Minibinder variants against a DUF4625 domain-containing protein

The target was a DUF4625 domain-containing protein from unclassified Bacteroides.

Target sequence: MKRLYLLTAAALILLTGCQFETSTSRGISIEKSELARIDEDNQIVPAEDKTFKRGEDVHYILYNVGKFKEGEDGLHWLEMDLEVTDQDDNIILDAKEMLGENGHIKLEGGYAATPYGTFETTEDLEPGKYRIKLTIYDKVGNGRATVSSTIVIE

Starting binder sequence: MAKKRPRYSITLLDPDGSSALHLEGGLVVFYDGDTASYLDPDDDDPDRLYPGITRAEAEEVIRAWRARR

Backbone model:
């Protein structure tokens, strides 16, 4: 009886883990990340409750990403992908190679201070839970880092 | 429901918090200190760079581009 409750409680804990933020990295790292709004004064306003209204922009902000490898031309090559899925795993945003050749830039010291991706929601977006995933790549060094989080659209 | 695909934008910042690079759709703005350059996705030449503008002028470029969308 007590052992069955412990297993049940462990299963519930594991199920809630699907709603946690995740982070993986190889070759480059992210100091921290957060979901946020950017206000009229261009200030980052953390969204600690991860809840946004339809029509709001959802920013996934990375802090101090690196170290990016320098290429033979003295430049770095960054790339980012942004994916949003709904609770049924339908992809509603799949923006790949968002930087393209424009990610071929010079970074002081090999770090990107505050790269971020933006999911621009519309008023007709179905309210509910969504999974937002942002991946940043070092195209020169073949590094990558990924963050993922559950958000609520209401 | 699916009539208008959500868009995306990306800004990279310098360590001091000022913009270094701004991407929005096909618009690209490159910043270098107090000056900027941009590529306009609606230009007849997709590789034409418009250099030598101020940061304030770059903000106007972004605003005008958003108004055209």
């Amino acid at each position: 009886m007590k052992r069955l409750y412990l297993l049940t409680a462990a299963a519930l804990i594991l199920l809630t883990g699907c709603q946690f933020e995740t982070s993986t990295s190889r070759g480059i790292s992210i100091e921290k990340s957060e979901l946020a709004r950017i206000d009229e004064d261009n200030q980052i306003v953390p969204a600690e409750d991860k809840t946004f209204k339809r029509g709001e922009d959802v920013h996934y902000i990375l802090y101090n990403v690196g170290k990016f490898k320098e290429g033979e031309d003295g430049l770095h090559w960054l790339e980012m992908d942004l994916e949003v899925t709904d609770q049924d795993d339908n992809i509603i945003l799949d923006a790949k190679e968002m930087l393209g050749e424009n990610g071929h830039i010079k970074l002081e010291g090999g770090y990107a201070a505050t790269p971020y991706g933006t999911f621009e929601t519309t008023e007709d977006l179905e309210p509910g839970k969504y999974r937002i995933k942002l991946t940043i790549y070092d195209k020169v060094g073949n590094g990558r880092a990924t963050v993922s989080s559950t958000i609520v659209i209401e | 429901m699916a009539k208008k695909r959500p868009r995306y934008s990306i800004t990279l910042l310098d360590p001091d918090g000022s913009s270094a690079l701004h991407l929005e759709g096909g618009l690209v703005v490159f910043y270098d200190g107090d000056t900027a350059s941009y590529l306009d996705p609606d230009d007849d030449d997709p590789d034409r760079l418009y250099p030598g503008i101020t940061r304030a002028e770059a903000e106007e470029v972004i605003r005008a581009w958003r108004a055209r969308r």

Each reported effect rests on a computed assessment of a predicted structure, and neither structures nor effects were measured.

1. H22F+A64R was predicted to destabilize the complex relative to the starting binder, which remained the baseline. Neither H22, on the binder's second strand, nor A64, in its helix, had made steady contact with the target. The variant could not be placed with confidence, and the original contacts did not explain why.

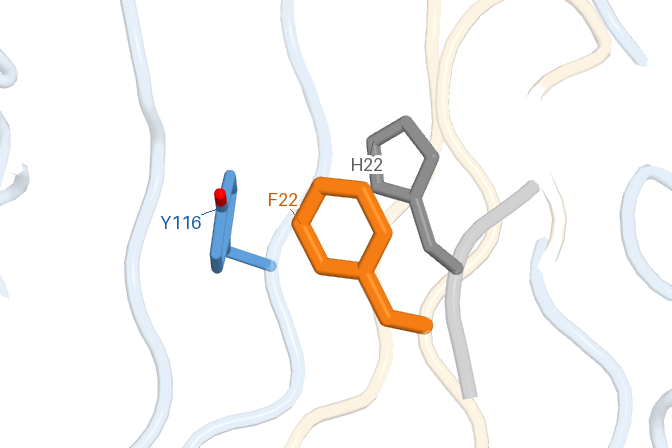
H22F near target Y116, with the old side chain in gray, the new one in orange and target residues in blue. In every panel, a dashed line is a polar contact in that particular model; the discussion ignores those that don't recur across predictions.

2. L21H+F30Y was predicted to destabilize the complex and was dropped. L21, on the second strand, had rested against target I105, while F30, on the third, only grazed target N102. No reliable binding mode emerged. Polar histidine may have been a poor neighbor for isoleucine, but its effect could not be separated from that of the tyrosine.

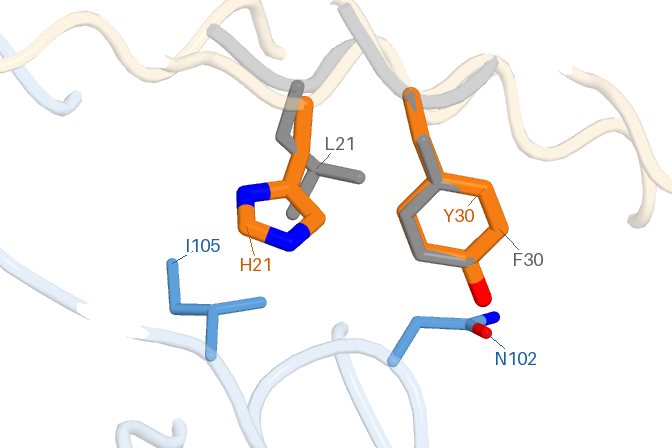
L21H+F30Y overlaid on the baseline pose, with target N102 and I105.

3. For L13I+F30L, the prediction was again a less stable complex, with no well-defined pose. L13, on the first strand, had lain against target T114. Isoleucine branches closer to the backbone and may have fitted there differently, while removing the F30 ring could have disturbed the binder's own packing. The baseline was kept.

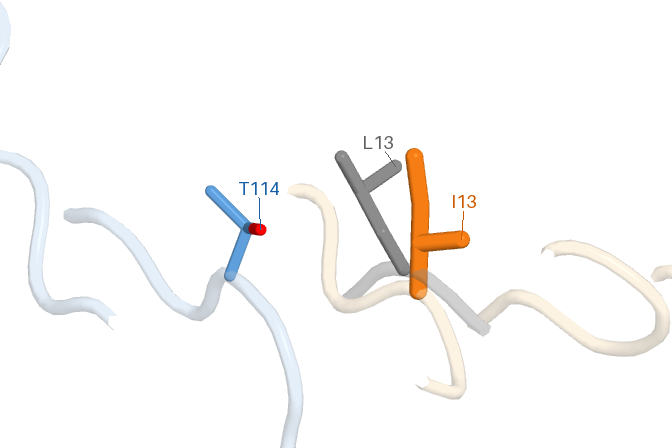
L13I overlaid on the baseline pose, with target T114.

4. P6R+L39N was predicted to destabilize the complex and was not retained. P6, in the loop leading into the first strand, had contacted target F119; L39, on the fourth strand, had no steady partner on the target. The variant's position was uncertain. A charged side chain may have been ill suited to the nonpolar surface at F119.

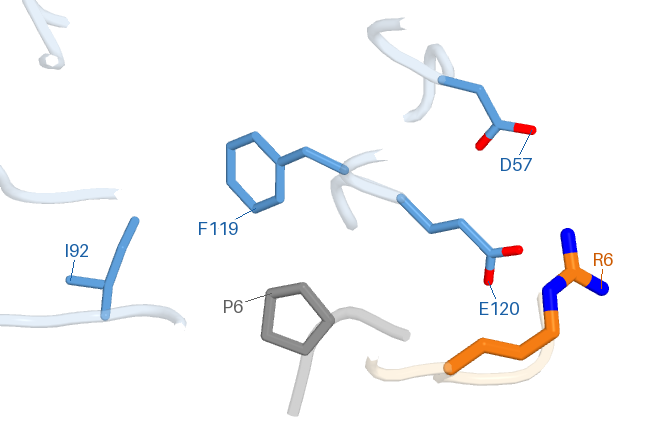
P6R overlaid on the baseline pose, with target D57, I92, F119 and E120.

5. With I10M+L13F, predicted stability fell and the baseline stood. Both edits lay on the first strand, where I10 had nestled among target M80, M98 and L99, and L13 had met target T114. The replacements were also hydrophobic, yet gave no dependable pose, suggesting that shape mattered at one or both sites.

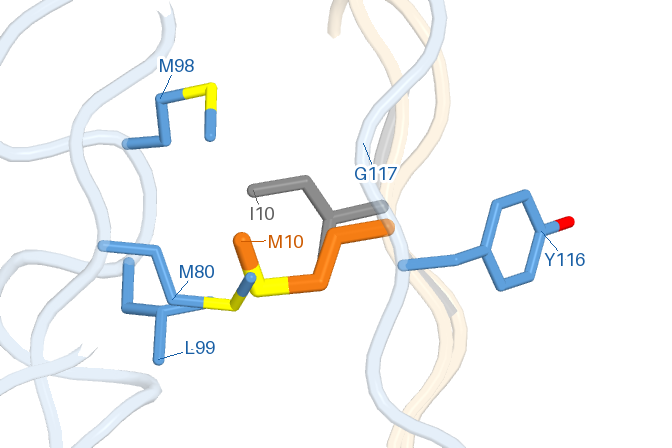
I10M with target M80, M98, L99, Y116 and G117.

6. P6N+Y8L was predicted to stabilize the complex strongly and became the baseline. N6 kept the contact with target F119 and added hydrogen bonds to target T122, including one to its backbone, which proline's side chain could not form. On the first strand, Y8 had touched target A95 and M98; the smaller L8 sat among target L82, L93, D94, A95 and F119, a mostly nonpolar site.

The pose also shifted. Binder L13 gained a backbone hydrogen bond to target T114, binder P15 reached target A113, and binder R66 formed a salt bridge with target E120. The two edits may together have seated the strand better, but neither could be credited alone.

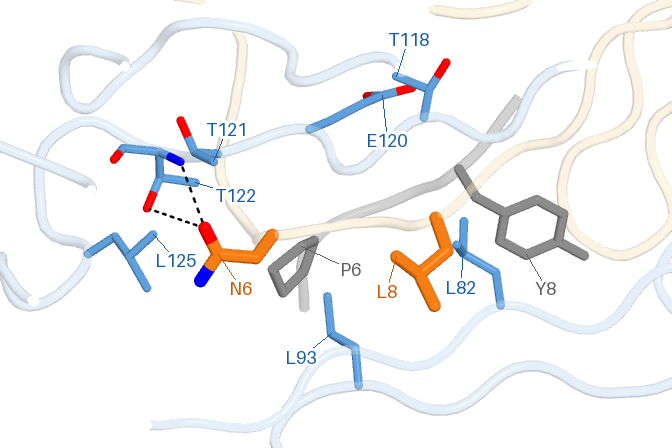
P6N+Y8L with target L82, L93, T118, E120, T121, T122 and L125.

7. R7K+I10L was predicted to destabilize the complex strongly, despite the conservative chemistry, and was discarded. R7, on the first strand, had shared a backbone hydrogen bond with target E120, and I10 had occupied the patch formed by target M80, M98 and L99. No credible pose remained. Lysine could in principle make the same backbone bond, so leucine's different branching was a plausible but unproven cause.

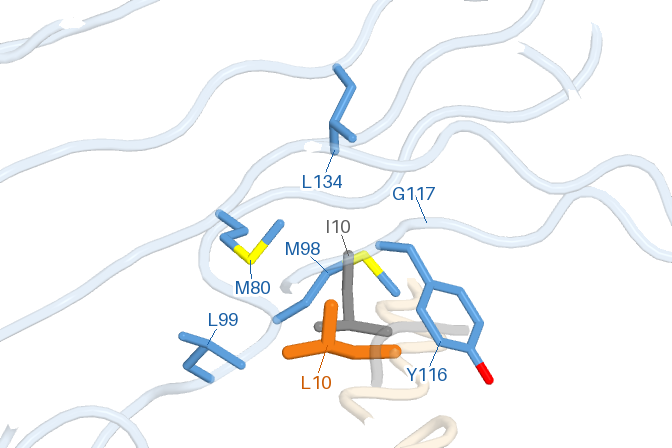
I10L overlaid on the baseline pose, with target M80, M98, L99, Y116, G117 and L134.

8. K3Q+L23M lowered the predicted stability of the complex and was set aside. K3, in the N-terminal loop, had formed a salt bridge with target D57 and a hydrogen bond to the backbone of target G55; neutral Q3 held neither. On the second strand, M23 kept the leucine's contact with target L99 but lost the one with target N102. Either loss could have contributed.

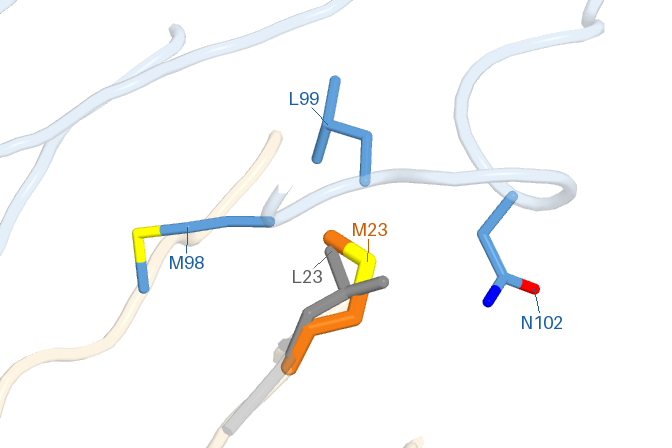
L23M with target M98, L99 and N102.

9. N6P+D44E was predicted to destabilize the complex strongly and was not adopted. Restoring proline removed the amide that had hydrogen-bonded to target T122, and the binder no longer had a clear placement. Since D44 lay in a loop without steady target contact, position 6 was the likelier cause.

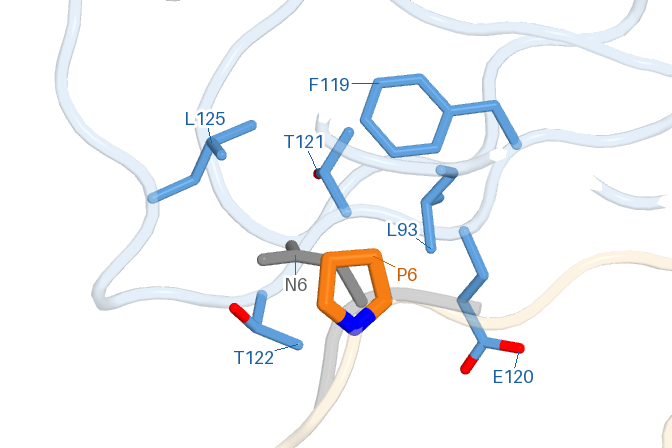
N6P with target L93, F119, E120, T121, T122 and L125.

10. For S9V+E24F, a large destabilization was predicted, leaving the baseline unchanged. S9 had paired through its backbone with target T118, and E24, in a loop, had sat near the like charge of target E120. Removing that charge might have been expected to help, but the variant lacked a reliable pose. The earlier contacts offered no explanation.

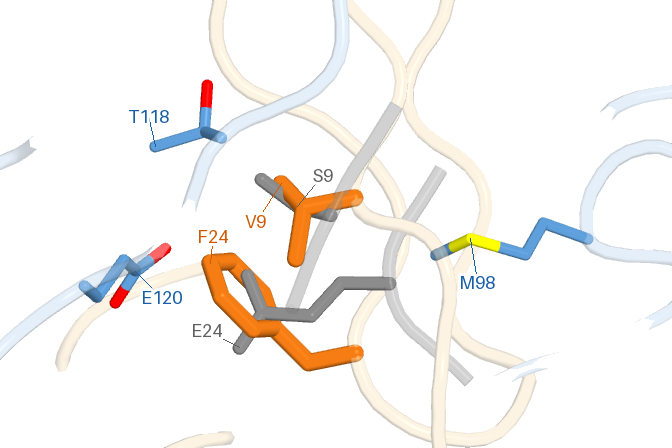
S9V+E24F overlaid on the baseline pose, with target M98, T118 and E120.

11. N6K+I10L was predicted to destabilize the complex strongly and was dropped. It exchanged the amide bonded to target T122 for a long, charged side chain and again altered the residue facing target M80, M98 and L99. The pose was unresolved. Both variants carrying I10L had now fared poorly, although each included another edit.

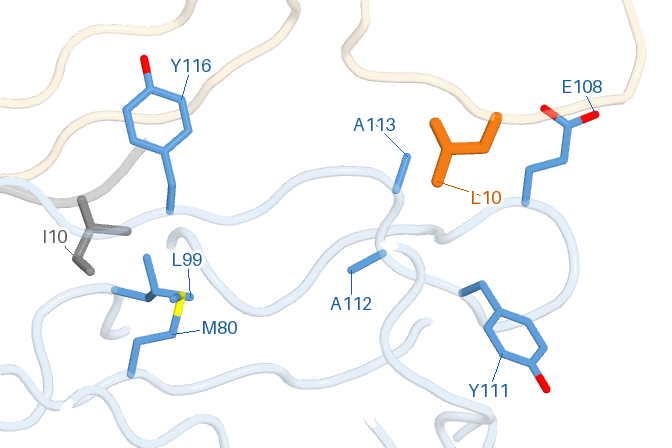
I10L overlaid on the baseline pose, with target M80, L99, E108, Y111, A112, A113 and Y116.

12. K3V+N6Q gave a far less stable predicted complex, and the baseline was retained. No trustworthy pose was obtained. Valine could not reproduce the polar contacts of K3 with target G55 and D57, whereas glutamine still offered an amide for target T122. That made the loss of lysine the more plausible explanation.

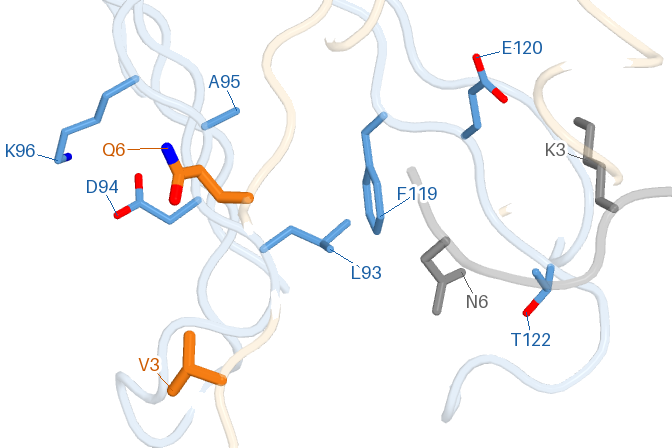
K3V+N6Q overlaid on the baseline pose, with target L93, D94, A95, K96, F119, E120 and T122.

13. R7K+L13K was predicted to destabilize the complex strongly and was not carried forward. R7 and L13 had held opposite ends of the first strand through backbone hydrogen bonds to target E120 and T114, with L13 also packing against T114. The variant could not be positioned reliably. A charge at position 13 may have spoiled that packing, though the recurrence of R7K also cast suspicion on that edit.

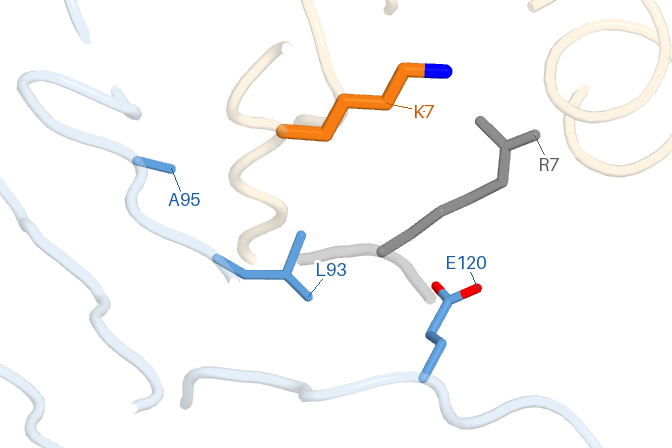
R7K overlaid on the baseline pose, with target L93, A95 and E120.

14. S9Y+D14F was predicted to stabilize the complex strongly and replaced the baseline. Y9 preserved the backbone hydrogen bond to target T118 and added packing against target T118 and E120. At the end of the same strand, D14 had only brushed target A113, whereas F14 lay against target I105. The two rings probably covered surface that the short, polar side chains could not, although their shares of the gain were unknown.

Elsewhere, binder I10 gained target L82, and binder H22 took over the contacts with target L99 and N102 from binder L23. Binder E24 was no longer close to target E120, which may have relieved charge repulsion.

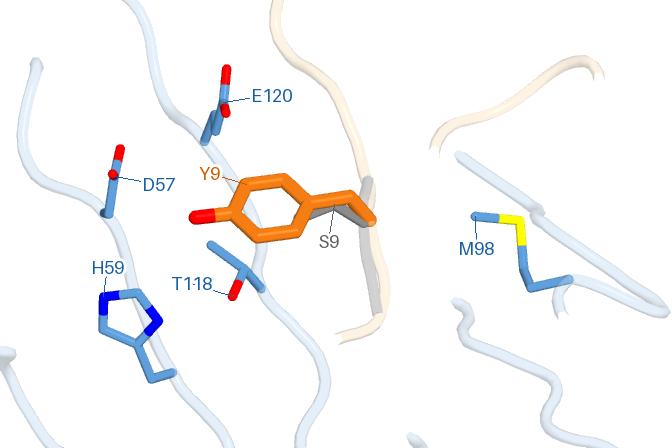
S9Y with target D57, H59, M98, T118 and E120.

15. K3E+L8Y was predicted to destabilize the complex strongly and was discarded. E3 lost the contacts with target G55 and D57, consistent with an acid being unable to pair with aspartate. Y8 touched target L93, A95 and M98 but gave up L82, D94 and F119, suggesting that the ring fitted the site less well than leucine. Binder N6 traded its hydrogen bonds to target T122 for one to the backbone of target I92, and binder I10 lost target L82.

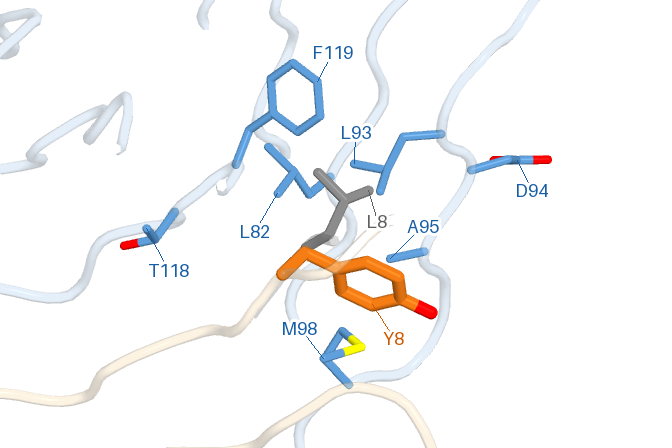
L8Y with target L82, L93, D94, A95, M98, T118 and F119.

16. Y9Q+L12F left predicted stability essentially unchanged, so the baseline stood. Q9 kept the backbone bond and packing with target T118 but lost target E120. On the same strand, F12 added target L78 and M80 to the leucine's contacts with target L99 and P115. Binder E24 gained target A95, while binder F14 lost target I105. These gains and losses may have offset one another.

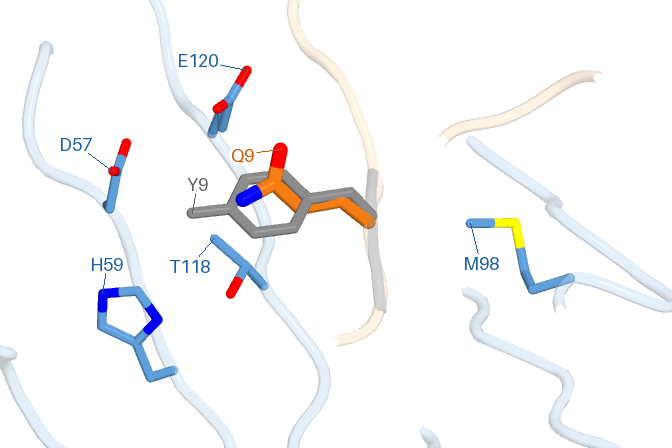
Y9Q with target D57, H59, M98, T118 and E120.

17. N6Q+L39Q was predicted neither to stabilize nor to destabilize the complex appreciably, and was not adopted. Q6 kept the contact with target F119 and the hydrogen bonds to target T122, while extending its packing to target L93, T121, T122 and L125. Position 39 only skimmed target N102 with either side chain. The tolerance of glutamine at position 6 pointed toward K3V as the problem in variant 12, although the baselines differed.

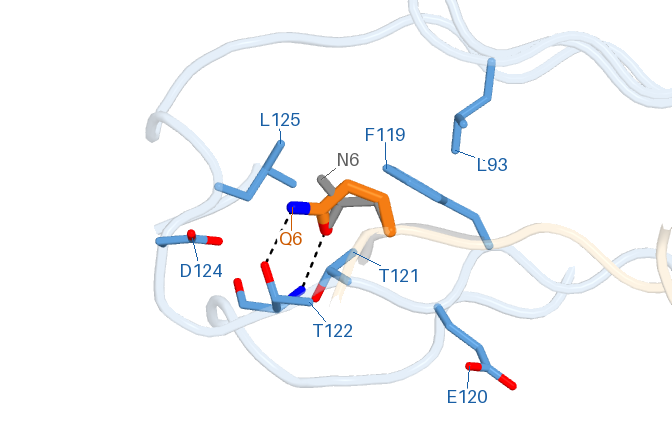
N6Q with target L93, F119, E120, T121, T122, D124 and L125.

The best design was variant 14, carrying P6N+Y8L+S9Y+D14F. Its modelled interface was confident, and it was predicted to form a far more stable complex than the starting binder.

Final binder sequence: MAKKRNRLYITLLFPDGSSALHLEGGLVVFYDGDTASYLDPDDDDPDRLYPGITRAEAEEVIRAWRARR

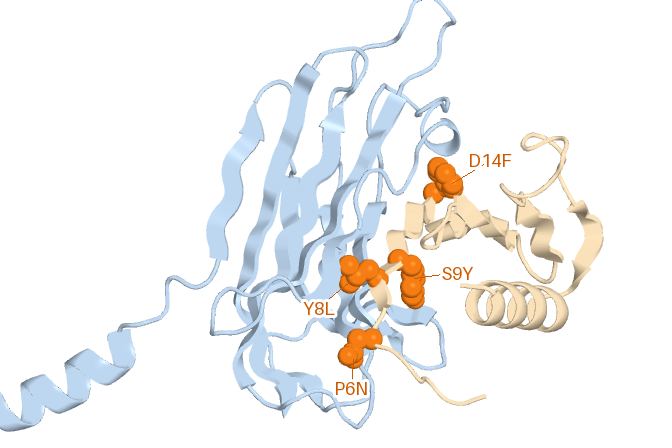
The final complex, with the target in pale blue, the binder in pale orange and side chains that differ from the start as orange spheres.

The predictions favored a binder strand paired along the target's T114 to E120 strand, with backbone hydrogen bonds from binder positions 7, 9, 11 and 13 to target E120, T118, Y116 and T114. The intervening side chains supplied nonpolar packing: leucine at 8 against target L82, L93, A95 and F119; isoleucine at 10 against target M80, L82, M98 and L99; and leucine or possibly phenylalanine at 12 against target L99 and P115. Tyrosine at 9 and phenylalanine at 14 were favored as a pair, though glutamine at 9 was tolerated alongside F12. Polar anchors completed the interface: lysine at 3 for target G55 and D57, an amide at 6 for target T122, and arginine at 66 for target E120.

The predictions disfavored variants that removed the positive charge at 3, placed proline or a basic residue at 6, restored tyrosine at 8, or replaced R7, I10 or L13, even with similar side chains. Because every variant combined two edits, these preferences for individual positions remained inferences.